# Reading an antibody interface with a carrier domain

A glutamine at the end of a target helix sat where the antibody's heavy and light variable domains, VH and VL, came together, and both made hydrogen bonds to it. It belonged to the carrier domain of nonribosomal peptide synthetase 2 from Cochliobolus heterostrophus.

Target sequence: SKTESEVRNILAHISKTPTENISPLTSIYQLGLDSISAVQIASALRSQGYTIKATDVLKHTTCNDLAEHLDQIS

Starting antibody Fv: VH: DVQLQESGPSLVKPSQTLSLTCSVTGDSITSGIWSWIRKFPGNRLEYMGFVDGSGETDYNPSLKSRISITRDTSKNQYYLDLNSVTTEDTATYYCANLRKAYWGQGTLVTVSA VL: DIVLTQSPATLSVTPGNSVSLSCRASQSVTQFLHWYQQKSHESPRLLIKYASTLQSGIPSRFSGSGSGTDFTLSINSVETEDFGMYFCQQSIQFPLTFGGGTKLEIK

Predicted complex (target, then binder):
């Protein structure tokens, strides 16, 4: 989905991982990211126009789960 | 349809606070990212900051502690305060929601003695 | 801050000809690069989002390409209504930043 693509590109940017190595089921933890990284992820998502907090990122740790949550709150 | 409308003074003296209001109709400011952006003479655009749907803010470091963005959800309005202005703050100020491609018409604020 | 450098600063064109405008980012913005048009006394108008997606209501003569650091806005067969300023804008990293603009003017 378009939202999944946004999430994948953000995760790739923050983790310095190529986008082709990130699947819909890849978790932030598999990318070596942690709860501090959730603040960075939330900040990047707010730059895209989403209202989201780091705590929401921590509840939805895979690319597709986070994208689904973002679609629900939009 | 959604409309964003800036309002406030067109002339502000140096060292004063520039205060603007964005009135939003047709959509609620309780969701999304609601921004202030300015365009200087010479066509340079600067992103100033936002308030989000939960009331959280973030500001361009270039404005340091001079900027404050607030909101009143009961009026569906959000606000810009820019302290200690100089002539370099003369610009056209826009309120905007970039993700939804909403822009106000812009208001020129001149800072002059 | 991510610096967006647009070139050329001014582009003179006869209506009917095609043009390309360049935007280069100081670091990768992935696909989070957007293009705006601004005519005199108007607000910016979103043309292209996410490097290549045409915004609803924008004529198909506008197109965008690129990824990472190098981006192009193309206007196929320029019309008289297309003259004005064009800005690129990145959204991968706060603060959001705009390019310095390209002025498209009649030759």
């Amino acid at each position: 989905s378009k939202t999944e693509s946004e999430v994948r590109n953000i995760l790739a940017h923050i983790s310095k991982t190529p986008t082709e190595n990130i699947s819909p089921l890849t978790s932030i933890y598999q990318l070596g990211l942690d709860s501090i990284s959730a603040v960075q992820i939330a900040s990047a998502l707010r730059s895209q126009g989403y209202t989201i907090k780091a705590t929401d990122v921590l509840k939805h740790t895979t690319c597709n789960d986070l994208a689904e949550h973002l679609d629900q709150i939009s | 349809d959604v409309q964003l409308q800036e309002s406030g003074p067109s002339l502000v003296k140096p060292s004063q606070t520039l205060s603007l209001t964005c009135s939003v109709t047709g959509d609620s400011i309780t969701s999304g990212i609601w921004s202030w952006i300015r365009k200087f003479p010479g066509n340079r655009l600067e992103y100033m900051g936002f308030v989000d749907g939960s009331g959280e803010t973030d500001y361009n470091p270039s404005l340091k502690s001079r900027i404050s963005i607030t909101r009143d959800t009961s009026k569906n309005q959000y606000y810009l305060d820019l302290n200690s202005v100089t002539t370099e703050d003369t610009a056209t100020y826009y309120c905007a929601n970039l993700r939804k491609a909403y822009w106000g018409q812009g208001t020129l604020v001149t800072v002059s003695a | 801050d991510i610096v967006l450098t647009q070139s050329p600063a001014t582009l003179s064109v006869t209506p009917g000809n095609s043009v390309s405008l360049s935007c280069r980012a100081s670091q990768s913005v992935t696909q989070f690069l957007h293009w705006y048009q601004q005519k005199s006394h108007e607000s910016p108008r979103l043309l292209i989002k996410y490097a290549s997606t045409l915004q609803s209501g924008i004529p198909s003569r506008f197109s965008g390409s690129g990824s990472g650091t190098d981006f192009t806005l193309s206007i196929n067969s320029v019309e008289t209504e297309d003259f004005g300023m064009y800005f690129c804008q990145q959204s991968i990293q706060f603060p959001l930043t705009f390019g310095g603009g390209t002025k498209l003017e009649i030759k």

Every statement about binding here came from a prediction, and the structures too were computed, not measured. Antibody residues carry the prefix VH or VL, and residues without a prefix belong to the target. Numbering runs sequentially along each chain and follows no antibody scheme.

The glutamine was Q48. On one side of it lay a helical face bearing E6, N9, I10 and H13, covered mostly by VL. On the other, a loop ran from G49 to K53 alongside VH. Each step made one or more substitutions in the baseline, meaning the best design up to that point.

## The flanks of the site: H13 and K53

Step 1 combined VH E56D + VL T30V + VL I92L. With these in place, predicted binding rose. VH E56 had made no lasting contact with the target, whereas the shorter aspartate formed a salt bridge with K53, and nearby VH S54 gained a hydrogen bond to the same lysine. At VL 30, valine replaced the threonine hydroxyl with a methyl group and lay against H13 as well as N9. At VL 92, isoleucine had touched I10 and H13, while leucine kept only H13. Because the substitutions arrived together, none could be credited alone. All three entered the baseline.

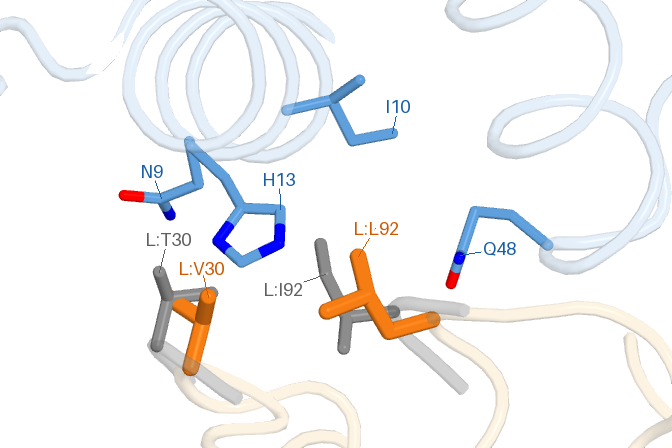
VL I92L and VL T30V beside N9, I10, H13 and Q48, with old side chains in gray, new ones in orange and target residues in blue. Dashes in these pictures mark polar contacts in a single prediction; the text goes by what most predictions agree on, which may be fewer bonds.

Step 2 was VL L92F, after which predicted binding was far weaker. Leucine had rested against H13, but with phenylalanine the antibody could not be placed reliably on the target. An aromatic ring can stack with histidine, provided it has room to adopt the proper angle. One inference was that this position lacked the room. Leucine stayed.

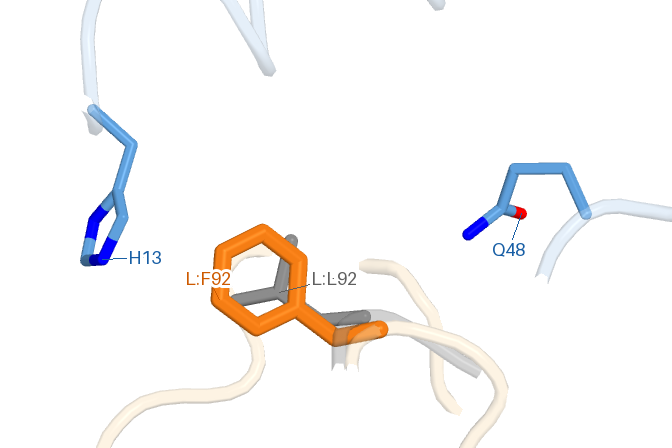
VL L92F with target residues H13 and Q48.

Relative to the baseline, VL L92Y in step 3 seemed to strongly disfavor the modelled complex. Tyrosine offered a hydroxyl for hydrogen bonding in addition to the ring, yet the leucine contact with H13 again gave way to an uncertain binding arrangement. The two aromatic results suggested that a large, flat side chain fitted poorly here, and the substitution was dropped.

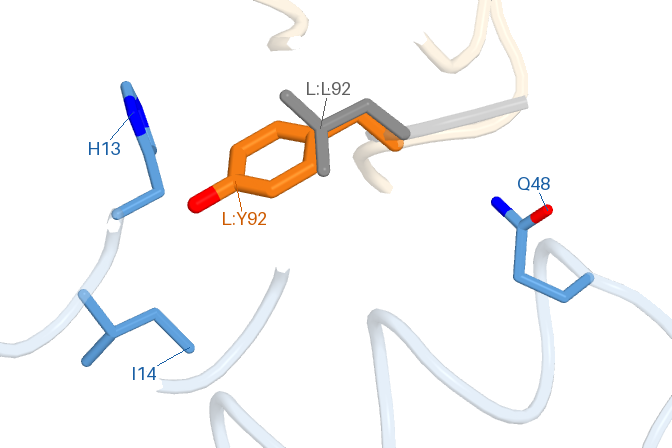
VL L92Y with target residues H13, I14 and Q48.

In step 4, the sequence containing VH D56G was predicted to bind the target about as tightly as the baseline. Removing the aspartate side chain abolished the salt bridge with K53, and the hydrogen bond from VH S54 to that lysine went too. Charge pairs at the edge of an interface often contribute little, because both partners give up favorable interactions with water to form them. That may have applied here, which would mean the gain in step 1 owed little to the K53 contacts. The baseline retained VH D56.

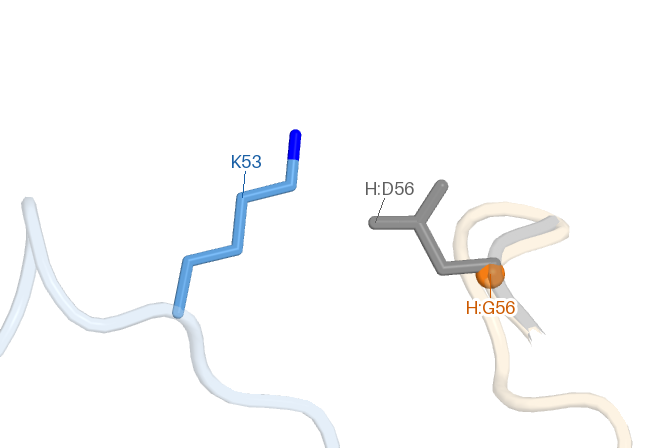
VH D56G with target residue K53.

For the VL L92N variant of step 5, computed affinity declined steeply. Leucine's packing against H13 was replaced by no dependable arrangement of the two proteins. Asparagine is close to leucine in size and branches at the same carbon, but it ends in a polar amide. Excess bulk therefore could not account for every loss at VL 92, and nonpolar character probably mattered too. The variant was set aside.

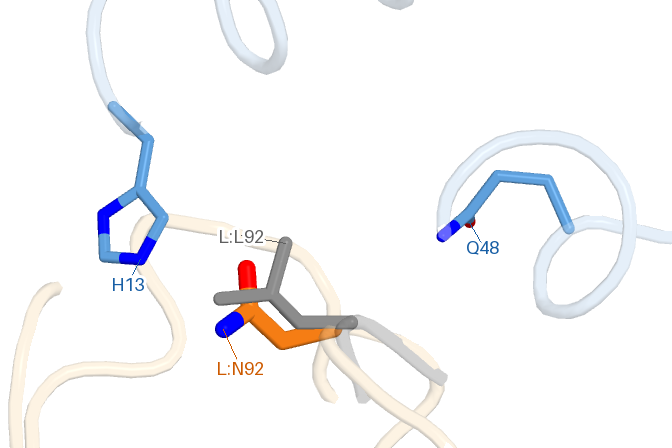
VL L92N, laid onto the earlier design's pose, with target residues H13 and Q48.

## Around Q48 and E6: the VL surface

With VL S91I in place in step 6, predicted binding fell sharply. The serine had hydrogen-bonded to Q48 through both its backbone and its hydroxyl, whereas isoleucine merely leaned against the glutamine. The effects reached the other chain: VH G53 lost its backbone hydrogen bond to T51, VH S54 lost its bond to K53, and VH R99 no longer lay against Q48. A new contact between VL Y50 and K2 did not compensate. A branched hydrocarbon cannot hydrogen-bond to a glutamine amide, and its bulk may also have shifted the target. Serine was kept.

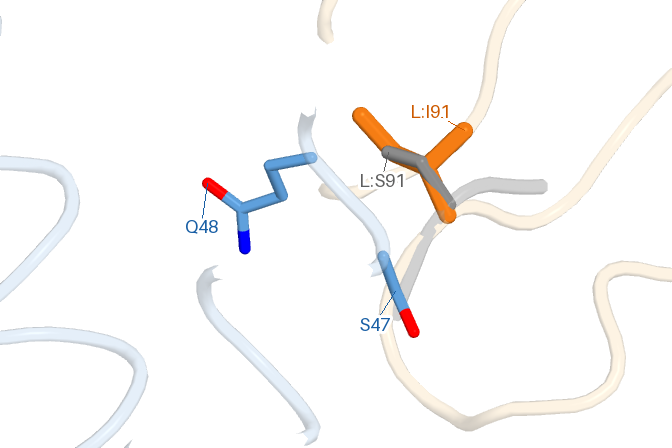
VL S91I with target residues S47 and Q48.

Step 7 was VL Y50D, after which predicted binding was stronger. The tyrosine had packed against E6 and made a hydrogen bond to it. Aspartate gave up those interactions and put a negative charge near the negative glutamate, so the contact changes did not explain the gain. The nearby K2 offered a possible electrostatic partner, although no salt bridge to it was evident at this step. VL D50 joined the baseline.

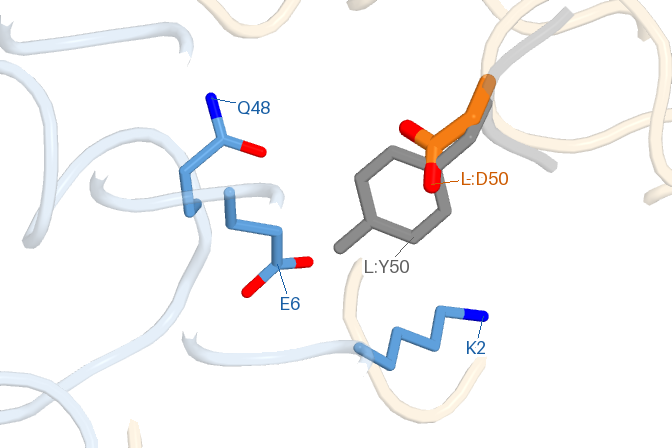
VL Y50D with target residues K2, E6 and Q48.

Relative to this baseline, VL S91D in step 8 was predicted to strongly disfavor complex formation. Where serine had held Q48 by hydrogen bonds, aspartate yielded no trustworthy model of the complex. Polarity alone was evidently insufficient. Aspartate is larger than serine, is costly to bury and normally cannot donate a hydrogen bond from its side chain, and any of these could have contributed. The baseline did not change.

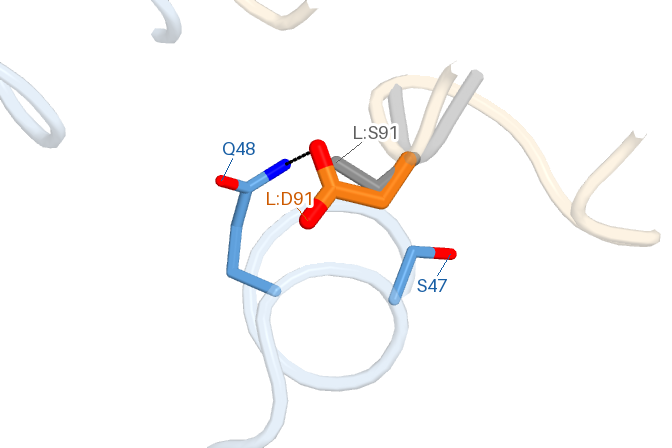
VL S91D with target residues S47 and Q48.

Step 9 repeated VL S91I, now alongside VL D50, and this sequence was predicted to bind much more loosely than the baseline. This time isoleucine preserved the backbone hydrogen bond to Q48 and packed against that residue. The side-chain hydrogen bond was still missing, and VL V30 lost touch with N9. A large penalty in both backgrounds, despite different changes elsewhere, pointed to the small serine side chain and its hydroxyl as the likely requirement. Serine again stayed.

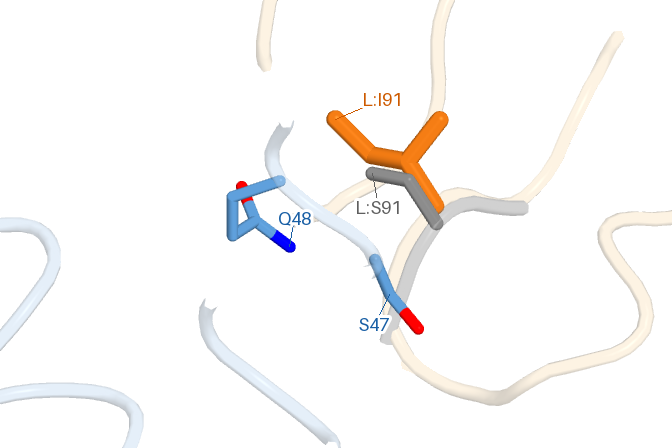
VL S91I with target residues S47 and Q48.

For the VL L92A variant of step 10, predicted affinity dropped a long way. Alanine lacked the branched end that had let leucine reach H13, and the prediction settled on no convincing placement of the antibody. A side chain that was nonpolar but small thus appeared insufficient. Taken with the aromatic and amide variants, this suggested a need for an aliphatic group of intermediate size, and VL L92 remained.

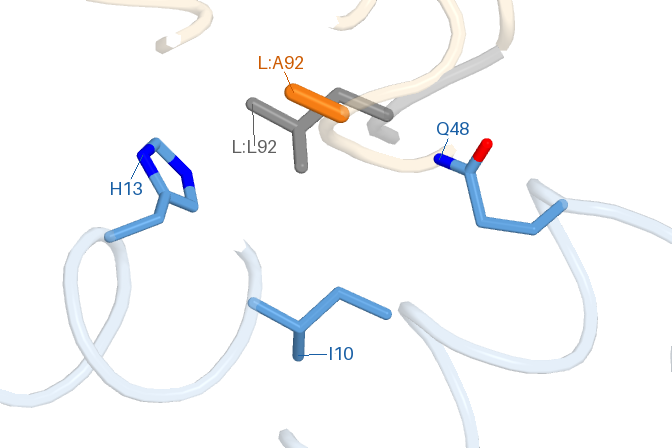
VL L92A with target residues I10, H13 and Q48.

## G49 and Y50: the start of the target loop

With VH I33T in place in step 11, modelled binding rose. In the baseline, isoleucine had lain against G49 and Y50. Threonine gave up Y50, stayed against G49 and gained a hydrogen bond between its own backbone and that of G49. Because glycine has no side chain, its backbone is open to close approach. Threonine branches like isoleucine but is smaller and more polar, which may have let the two main chains meet. VH T33 was carried forward.

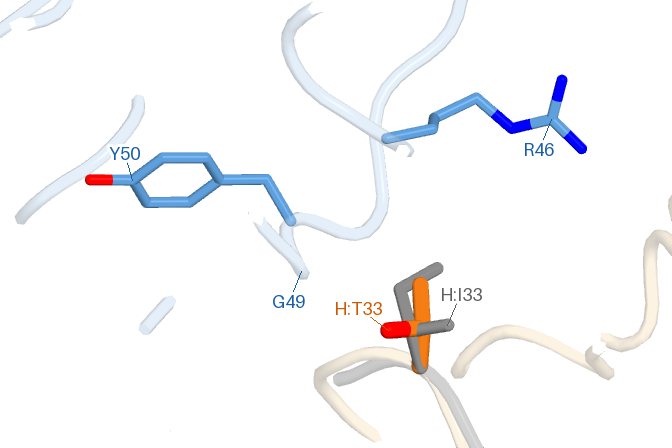
VH I33T with target residues R46, G49 and Y50.

Step 12 was VH R99I, after which computed binding was much weaker. This CDR-H3 arginine had tied both parts of the site together. It formed a salt bridge with E6, hydrogen-bonded to Y50 and the backbone of Q48, and stretched along Q48, G49 and Y50. With isoleucine, no reliable complex emerged. A short hydrocarbon has neither the reach, the charge nor the hydrogen-bond donors of arginine, though this step could not show which mattered most. Arginine was retained.

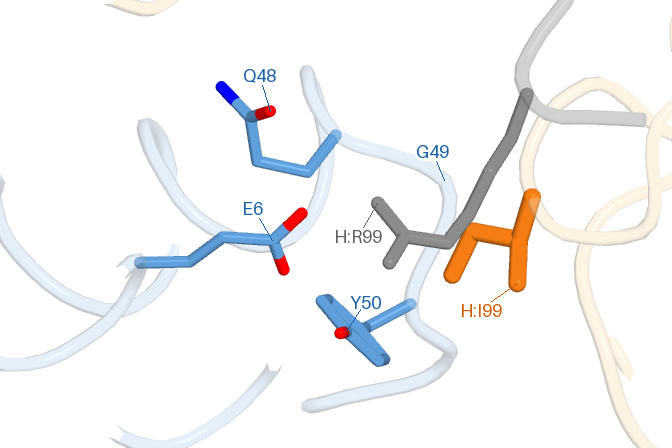
VH R99I with target residues E6, Q48, G49 and Y50.

## Across the site: T51 and the helical faces

Step 13 combined VH G53Q + VL S28R + VL V30Y, which relative to the baseline seemed to disfavor the predicted complex. The glutamine kept glycine's backbone hydrogen bond to T51 and added packing there. VL S28 had only grazed H13, and the arginine only grazed T19. The tyrosine retained valine's contacts with N9 and H13, reached A12 and hydrogen-bonded to the H13 backbone. Elsewhere, VH D58 gained a salt bridge with R46, and VL Q31 a hydrogen bond to S5.

Against these additions, VH G32 lost its backbone bond to T51 and VH S54 its bond to K53. VH T33 traded its main-chain bond with G49 for one made through its side chain. The new contacts may have been worth less than the close backbone fit they displaced, but no single substitution could be blamed. None was kept.

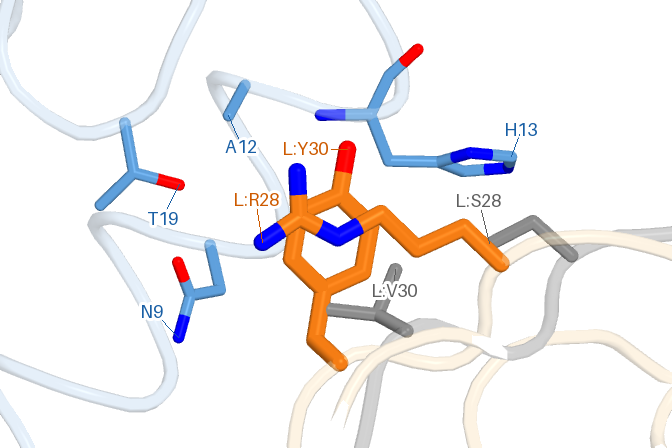
VL V30Y and VL S28R with target residues N9, A12, H13 and T19.

In step 14, the sequence containing VH S31F + VL F32L + VL S91G was predicted to bind far more loosely. VH S31 had just brushed T51 and I73, and phenylalanine settled against I73. The ring of VL F32 had spanned E6, N9, I10 and Q48, whereas leucine reached only Q48. Glycine at VL 91 kept the backbone bond to Q48 but had no hydroxyl to offer. VL Q31 also lost its hydrogen bond to N9, while VH D58 paired with R46. Thinner contact around Q48 and the adjoining helix was a plausible cause, although the substitutions were not tested separately. The baseline stood.

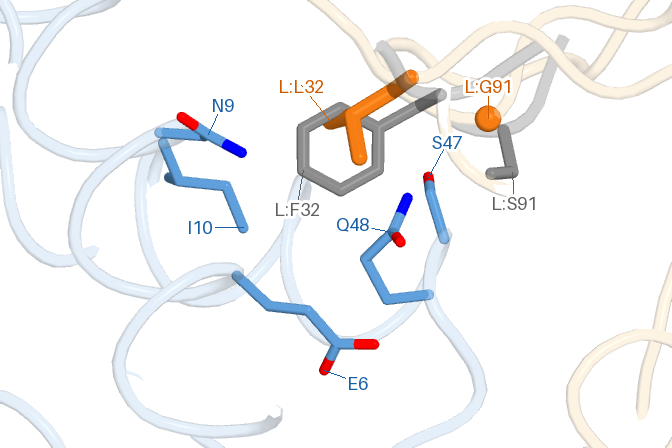
VL F32L and VL S91G with target residues E6, N9, I10, S47 and Q48.

For the VH G53L variant of step 15, predicted affinity declined. Leucine kept the backbone bond to T51 and added side-chain packing, as glutamine had in step 13, and the same VH rearrangement followed. The bonds from VH G32 to T51 and from VH S54 to K53 disappeared, VH T33 switched from its backbone to its side chain in bonding G49, and VH D58 paired with R46. Here a single substitution produced the pattern, suggesting that a sizable side chain at VH 53 was enough to disturb the fit along the target loop. Glycine stayed.

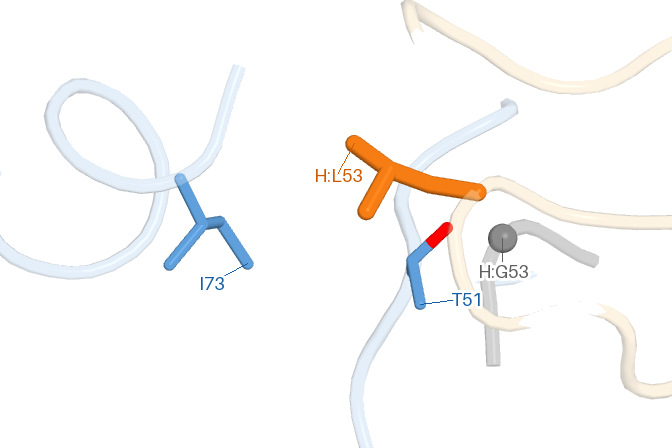
VH G53L with target residues T51 and I73.

Step 16 combined VL S91P + VL L92V + VL L96S, and with these in place predicted binding fell steeply. The baseline residues had hydrogen-bonded to Q48, touched H13 and rested on S47, respectively. The variant gave no dependable structure of the complex from which to read new contacts. Proline removed a hydroxyl and constrained the backbone, while valine and serine reduced the nonpolar surface of CDR-L3. Any of these could have contributed, and all were discarded.

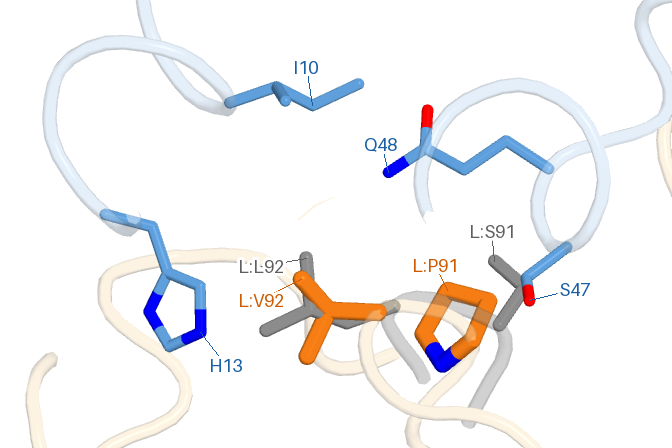
VL S91P and VL L92V with target residues I10, H13, S47 and Q48.

## The interface as a whole

The best design carried VH I33T + VH E56D + VL T30V + VL Y50D + VL I92L, from steps 1, 7 and 11.

Its sequence was: VH: DVQLQESGPSLVKPSQTLSLTCSVTGDSITSGTWSWIRKFPGNRLEYMGFVDGSGDTDYNPSLKSRISITRDTSKNQYYLDLNSVTTEDTATYYCANLRKAYWGQGTLVTVSA VL: DIVLTQSPATLSVTPGNSVSLSCRASQSVVQFLHWYQQKSHESPRLLIKDASTLQSGIPSRFSGSGSGTDFTLSINSVETEDFGMYFCQQSLQFPLTFGGGTKLEIK

It was predicted to bind far better than the starting antibody, and its interface was modelled with confidence. In that model VL D50 formed a salt bridge with K2 while remaining close to E6, which offered a possible explanation for step 7. The backbone of VL F94 also hydrogen-bonded to S47.

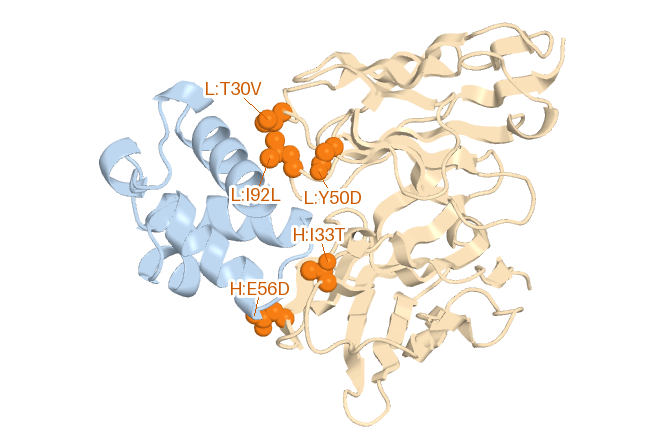
The whole final complex, with the target in pale blue, the antibody in pale orange and side chains that differ from the start as orange spheres.

The predictions favored a binder built around Q48 and its neighbors. They called for arginine at VH 99 to link E6 with the stretch from Q48 to Y50, serine at VL 91 to hydrogen-bond to Q48, and a medium-sized aliphatic side chain such as leucine at VL 92 against H13. The broad ring of VL F32 probably belonged to this core too, although it was changed only in combination. Along the target loop, they favored small residues that allowed backbone hydrogen bonds, namely threonine at VH 33 and glycine at VH 53. Aspartate was preferred to tyrosine at VL 50, near K2, whereas the salt bridge from VH 56 to K53 appeared dispensable.

The predictions argued against aromatic, polar or very small side chains at VL 92, bulky or charged ones at VL 91, and a short hydrocarbon at VH 99. They also disfavored extra packing at VH 53 that came at the expense of backbone hydrogen bonds with G49 and T51.